Engineer: The target is L-2-amino-thiazoline-4-carboxylic acid hydrolase from Desulfocurvibacter africanus: MPLLTQTEQRRFEADILRRVFETLIDRIGRAEALKVIGEATRDVAREAGKALAESCDTTPNLPHFATVVNTWRSGRSLDIGKFEIGLDKMRVVIKRCAHIDAYRELGLPDDLACQLACVREEAFAEGYSTRLSFKRPTSICQDNKPCELIYTWK

The starting minibinder is: SSTEIIAEANEPDQLLQVKYTLKDGSIIEAFFKRDENGEFVPIQIFRLKDGKLTSVTEPLEEALQ

Folding the sequences together gives this model.
């Protein structure tokens, strides 16, 4: 049996995700369905953030956090327009996200795409440290604007 | 080997972040702060090798070989 192309893989994933979402809508309504999916996505991201903090050979800090976030850029899944870091603040502007692009191309609604992808940034930071806070004034999936991510270390 | 600027320091409170990709494929990421004379000094250096991220305690020049 031949291997699936990336396009076929994305369609299969979207079909499964859409069917899960639709089934949840039938059982508990649309708002609760989004919440359930978002909670699951956030739980996974939070666990990953905690694991990153536990892997730190020194005390967790903003440069350590930024280094790992930047390794995600090299996979070409994010088109970063601006990246600024200080001792207690980091600001990232994302012009395009490959995950959001793929979900839109395959017909998933933007609010579901947000719950499958965009909620991960906040949850990851929460899992990393209680001293790390997150804000997203603008986003691709909600505003059709570049995502602005603001991390603050307290 | 290659060098990439990840974050420029356009304001006094910003850090310069530079990524060095070494010949063996490992990565050094260095963070620099401006001192009182406006010169960049390294304040944190990491090595990513074999999937592990560790702090670098030797001078940047030695870490880069």

Analyst: All structures and binding effects here are computed estimates that only experiments could confirm.

Engineer: The first step swaps the binder's F to M at position 46 and L to R at position 53. F46 rests on the target's helical P63 and H64, and L53 on T67. Does the binder bind more or less avidly?

Analyst: Less avidly, the predictions suggest. Both new residues lie against target H64 and T67, and R53 hydrogen-bonds to T67. That may not repay losing the ring against P63, though either swap could be responsible.

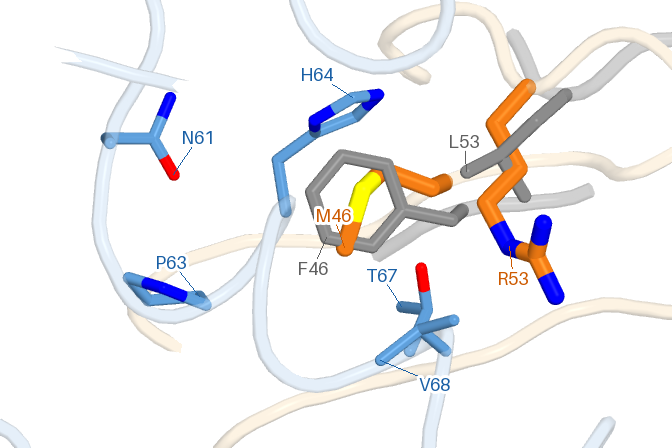
F46M and L53R near target P63, H64 and T67, with old side chains gray, new ones orange and target residues blue. Dashes in these pictures mark polar contacts in a single prediction; the description keeps to bonds found in a majority of the models.

Engineer: T54 grazes target D57. Would T to S at position 54 leave binding unaffected?

Analyst: Yes, essentially unaffected, as modelled. Serine grazes D57 too, so the missing methyl probably contributes little.

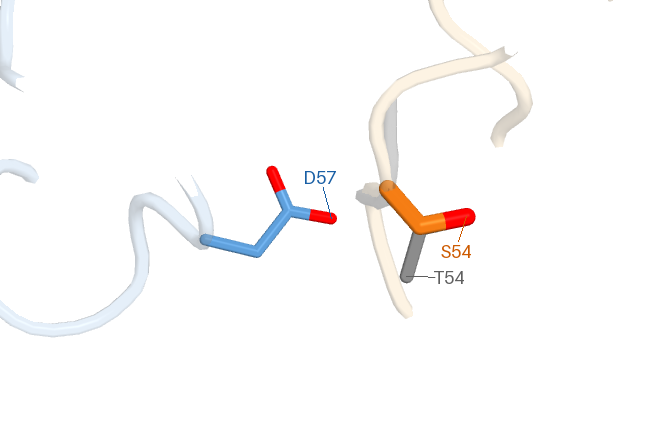
T54S beside target D57.

Engineer: Take K to Q at position 19 and T to N at position 21. K19 brushes target S74, while T21 has no steady contact. Is binding preserved, improved or reduced?

Analyst: Improved, by prediction, and both swaps enter the parent sequence. Q19 hydrogen-bonds to target N70, while N21 stays out of contact. Pairing two amides plausibly helps, but neither swap is tested alone.

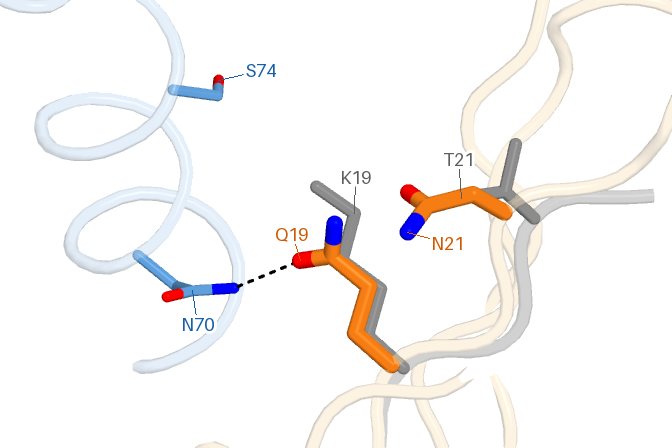
K19Q and T21N with target N70 and S74.

Engineer: Q17, on the second strand, lightly touches target A66, T67, N70, F83 and I85. Does Q to K at position 17 leave binding intact?

Analyst: No, it impairs predicted binding. Lysine still skims the helix but loses F83 and I85. A charge probably suits this largely nonpolar patch poorly.

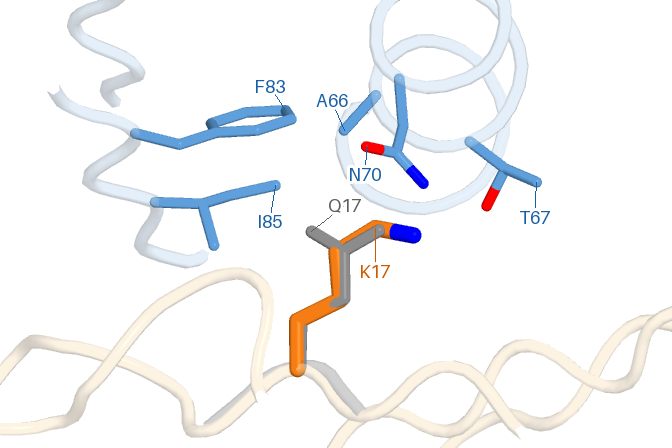
Q17K among target A66, T67, N70, F83 and I85.

Engineer: Q14 skims target E84, I85 and G86, and K33 skims L87. After Q to M at position 14 and K to L at position 33, is binding tighter or weaker?

Analyst: Apparently neither; computed binding looks unchanged. M14 settles against target E84, and L33 only brushes L87. These positions may be too peripheral to reward greasier side chains.

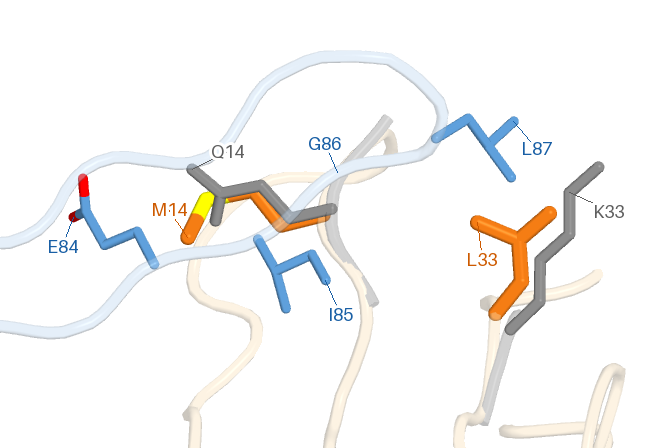
Q14M and K33L along target E84 through L87.

Engineer: Would K to A at position 33, with F to T at position 46, leave binding unaffected? The originals meet target L87 and the P63–H64 pair, respectively.

Analyst: No, predicted binding drops sharply. A33 loses contact, T46 only grazes target T67, and the binder's L53 no longer packs there. I suspect threonine is too small to cover the helix, though A33 may contribute.

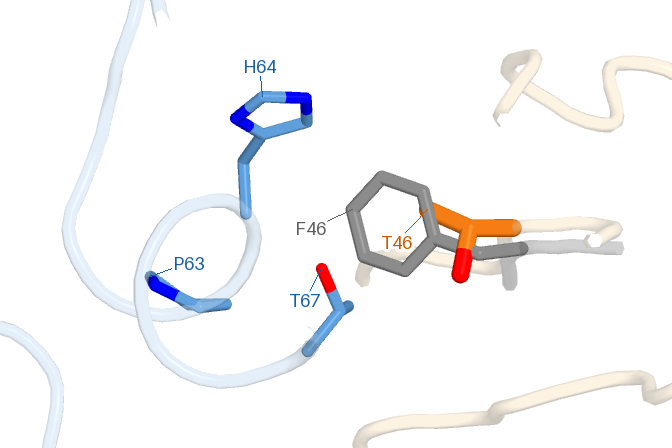
F46T near target P63, H64 and T67.

Engineer: Return to Q17, with its light contacts between the target's helix and strand. What does Q to Y at position 17 do to binding?

Analyst: It improves predicted binding and joins the parent sequence. The ring nestles against target A66, V69 and F83, probably filling nonpolar space that glutamine only skimmed. The binder's Q19 also gains a hydrogen bond to R73, and its F31 and F46 reach T67.

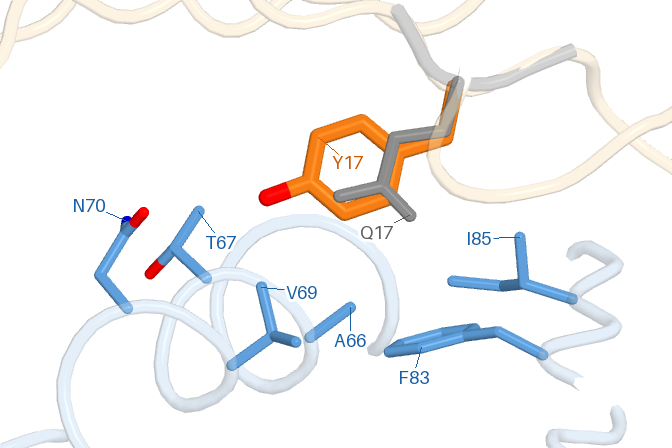
Q17Y among target A66, V69, N70 and F83.

Engineer: I6 lies on target V69 and F83. Loop residue L15 covers I85 and G86 and makes a backbone hydrogen bond with I85. Do I to V at position 6 and L to D at position 15 leave binding intact?

Analyst: No, predicted binding suffers badly, and no reliable bound arrangement emerges. Burying a carboxylate against nonpolar surface is a likely cause, but the shorter valine could matter too.

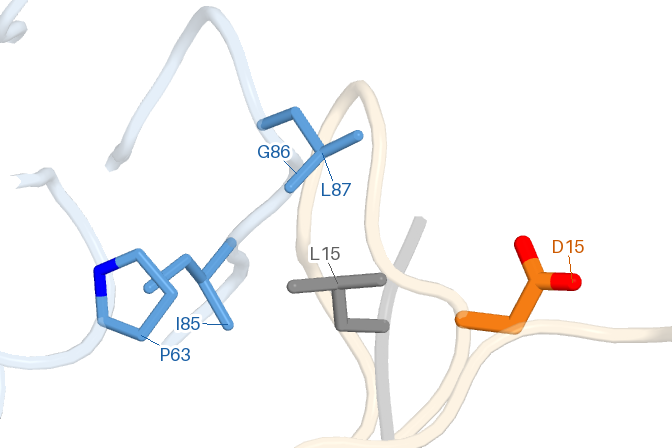
L15D laid onto the earlier design's pose, near target P63, I85, G86 and L87.

Engineer: F46 now covers target P63, H64 and T67, and L53 touches T67. After F to L at position 46 and L to Y at position 53, is binding more or less avid?

Analyst: Neither, the predictions suggest. L46 keeps only H64. Y53 spreads over target S55, C56, H64 and T67, hydrogen-bonds to T67 and N70, and pairs its backbone with S55 and D57. Those gains may offset the smaller residue at 46.

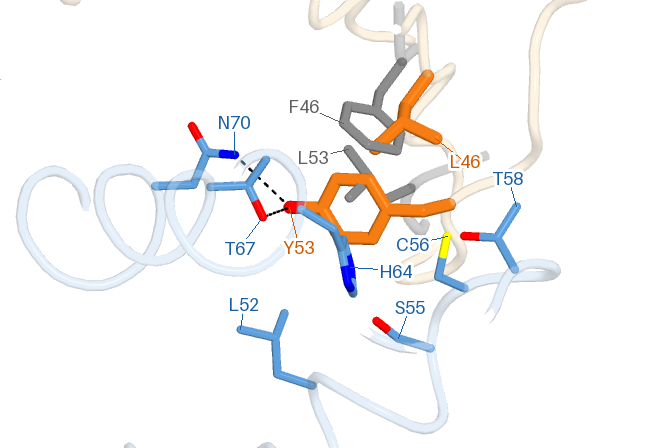
F46L and L53Y near target S55, C56, H64, T67 and N70.

Engineer: Would L to M at position 15 and E to A at position 29 leave binding unaffected? L15 sits on target I85 and G86, while E29 rests on T67 and hydrogen-bonds to N70.

Analyst: Yes, essentially, as computed. M15 keeps the backbone bond and lies against target P63, G86 and L87. A29 gives up the N70 bond, suggesting it is dispensable, unless methionine compensates.

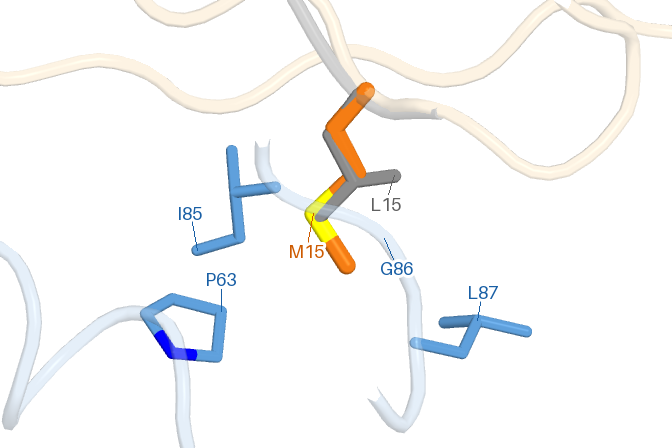
L15M near target P63, I85, G86 and L87.

Engineer: A7 touches target F83, and Q44 brushes T58, N61 and P63. Following A to F at position 7 and Q to N at position 44, how does binding fare?

Analyst: It is predicted to weaken. F7 extends over target F83, E84 and I85, and N44 meets P63, but the binder's Y17 loses A66 and V69, and its Q19 loses R73. The added bulk may displace better contacts, though the swaps aren't separated.

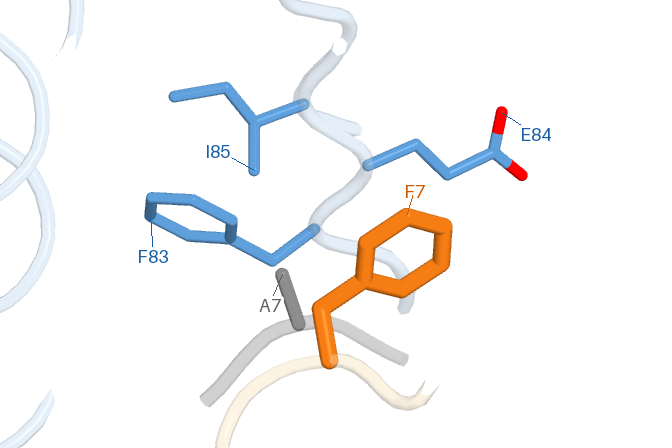
A7F against target F83, E84 and I85.

Engineer: F31, on the third strand, spans target P63, A66, T67 and I85. Does F to V at position 31 leave binding intact?

Analyst: No, modelled binding falls steeply. Valine reaches only P63, and the binder's hydrogen bonds from Q19 to R73 and E29 to N70 disappear. The large ring probably seats the sheet against both helix and strand.

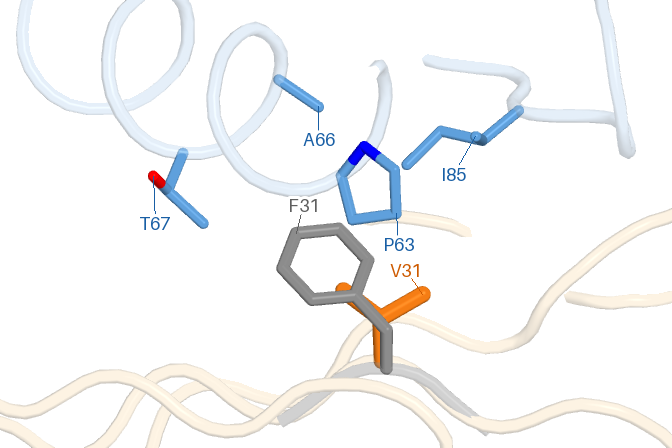
F31V with target P63, A66, T67 and I85.

Engineer: After L to M at position 15 alone, where leucine covers target I85 and G86, is binding stronger or weaker?

Analyst: Apparently neither, in the predictions. Methionine retains those contacts and the backbone bond, adding P63 and L87. Either nonpolar chain seems sufficient.

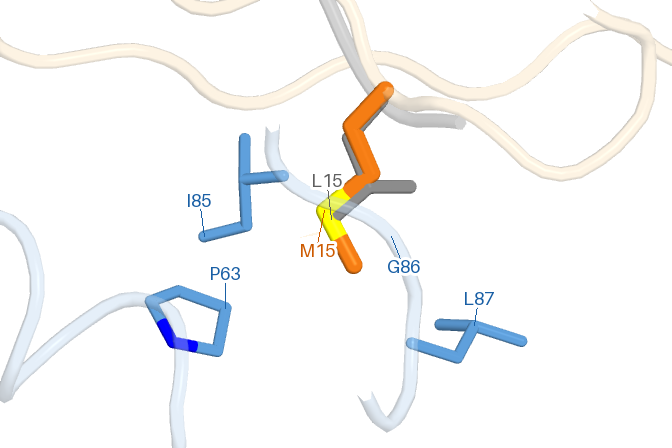
L15M alone beside target P63, I85, G86 and L87.

Engineer: E29 meets target T67 and N70, and the binder's S55 hydrogen-bonds to D57. Would E to Q at position 29 and S to Q at position 55 leave binding unaffected?

Analyst: Yes, predicted binding holds about level. Q29 bonds to the backbone of target T67, while Q55 merely skims C56, D57 and T58. These polar contacts appear adjustable.

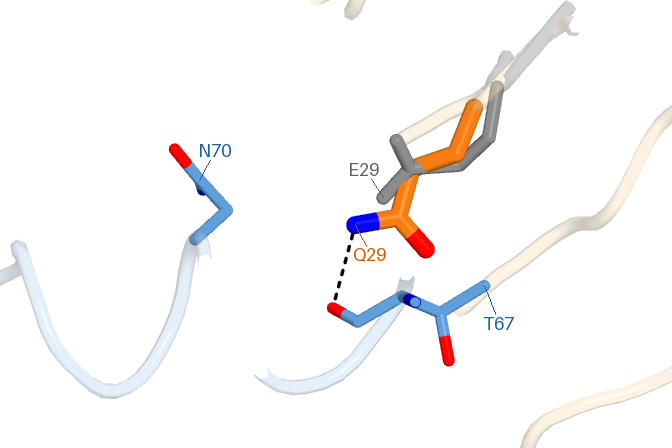
E29Q near target T67 and N70.

Engineer: Is binding preserved, improved or reduced following Q in place of the leucine on target I85 and G86, that is, L to Q at position 15?

Analyst: Reduced, as modelled. Glutamine keeps its I85 contacts and bonds to G86's backbone, but the binder's Y17 loses V69, and its bonds from Q19 to R73 and E29 to N70 vanish. This site seems to prefer a nonpolar side chain.

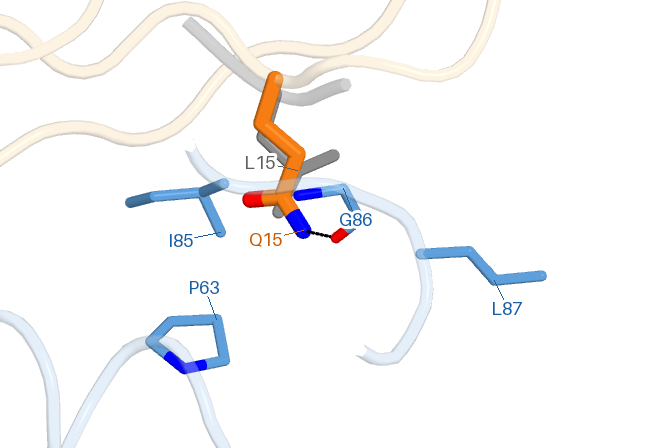
L15Q near target I85 and G86.

Engineer: T54 still grazes target D57. With Y17 and Q19 present, does T to S at position 54 leave binding intact?

Analyst: Yes, essentially untouched by prediction. Serine makes the same glancing contact, so this position again looks marginal.

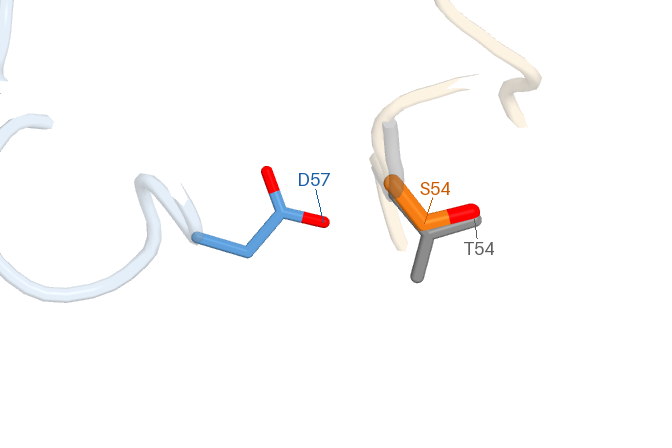
T54S next to target D57.

Engineer: Y17 lies against target A66, V69 and F83, and Q19 bonds to N70 and R73. After Y to S at position 17 and Q to W at position 19, is binding more or less avid?

Analyst: Less avid, the predictions indicate. S17 loses steady contact, and W19 leans on target S74 without those hydrogen bonds. Either loss could explain the decline.

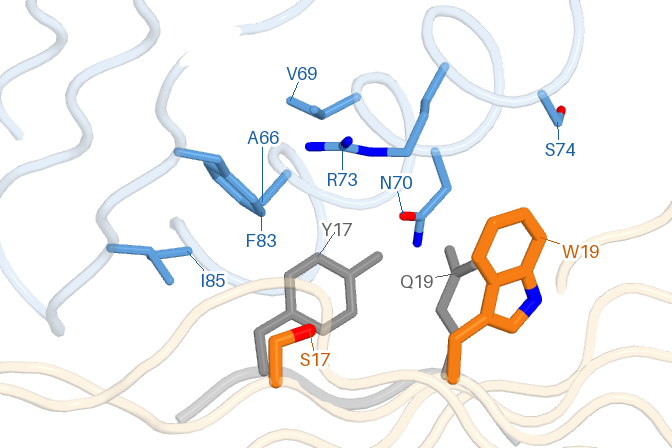
Y17S and Q19W near target A66, V69, N70, R73, S74 and F83.

Engineer: Which design comes out best?

Analyst: The parent sequence carrying Y17, Q19 and N21, predicted to bind far better than the start, with a confidently modelled interface: SSTEIIAEANEPDQLLYVQYNLKDGSIIEAFFKRDENGEFVPIQIFRLKDGKLTSVTEPLEEALQ

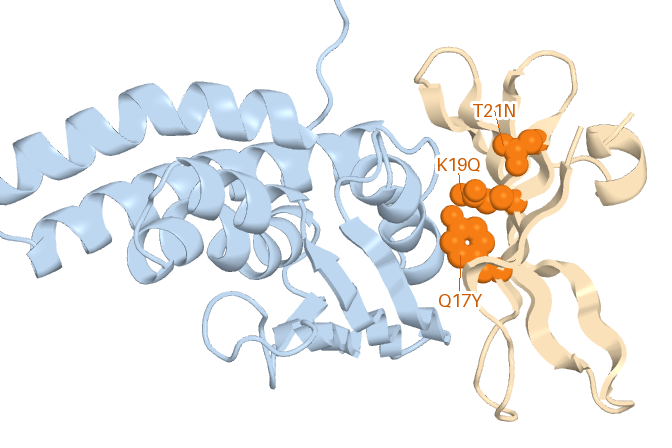
The final complex, target pale blue and binder pale orange, with side chains changed from the start as orange spheres.

Engineer: What does this target want from a binder?

Analyst: The predictions favor nonpolar cover across its P63–V69 helical face and neighboring F83 and I85. On the binder, that means aromatic rings at 17 and 31, and leucine or methionine at 15, whose backbone pairs with target I85. Position 46 favors phenylalanine, although leucine is tolerated alongside Y53. Q19 supplies hydrogen bonds to target N70 and R73, while positions 29, 54 and 55 look more forgiving.

The predictions argue against polar or charged side chains at 15, lysine at 17 and shrinking 31. Less certainly, since these swaps come paired, they disfavor small residues at 17 or 46 and bulk at 7.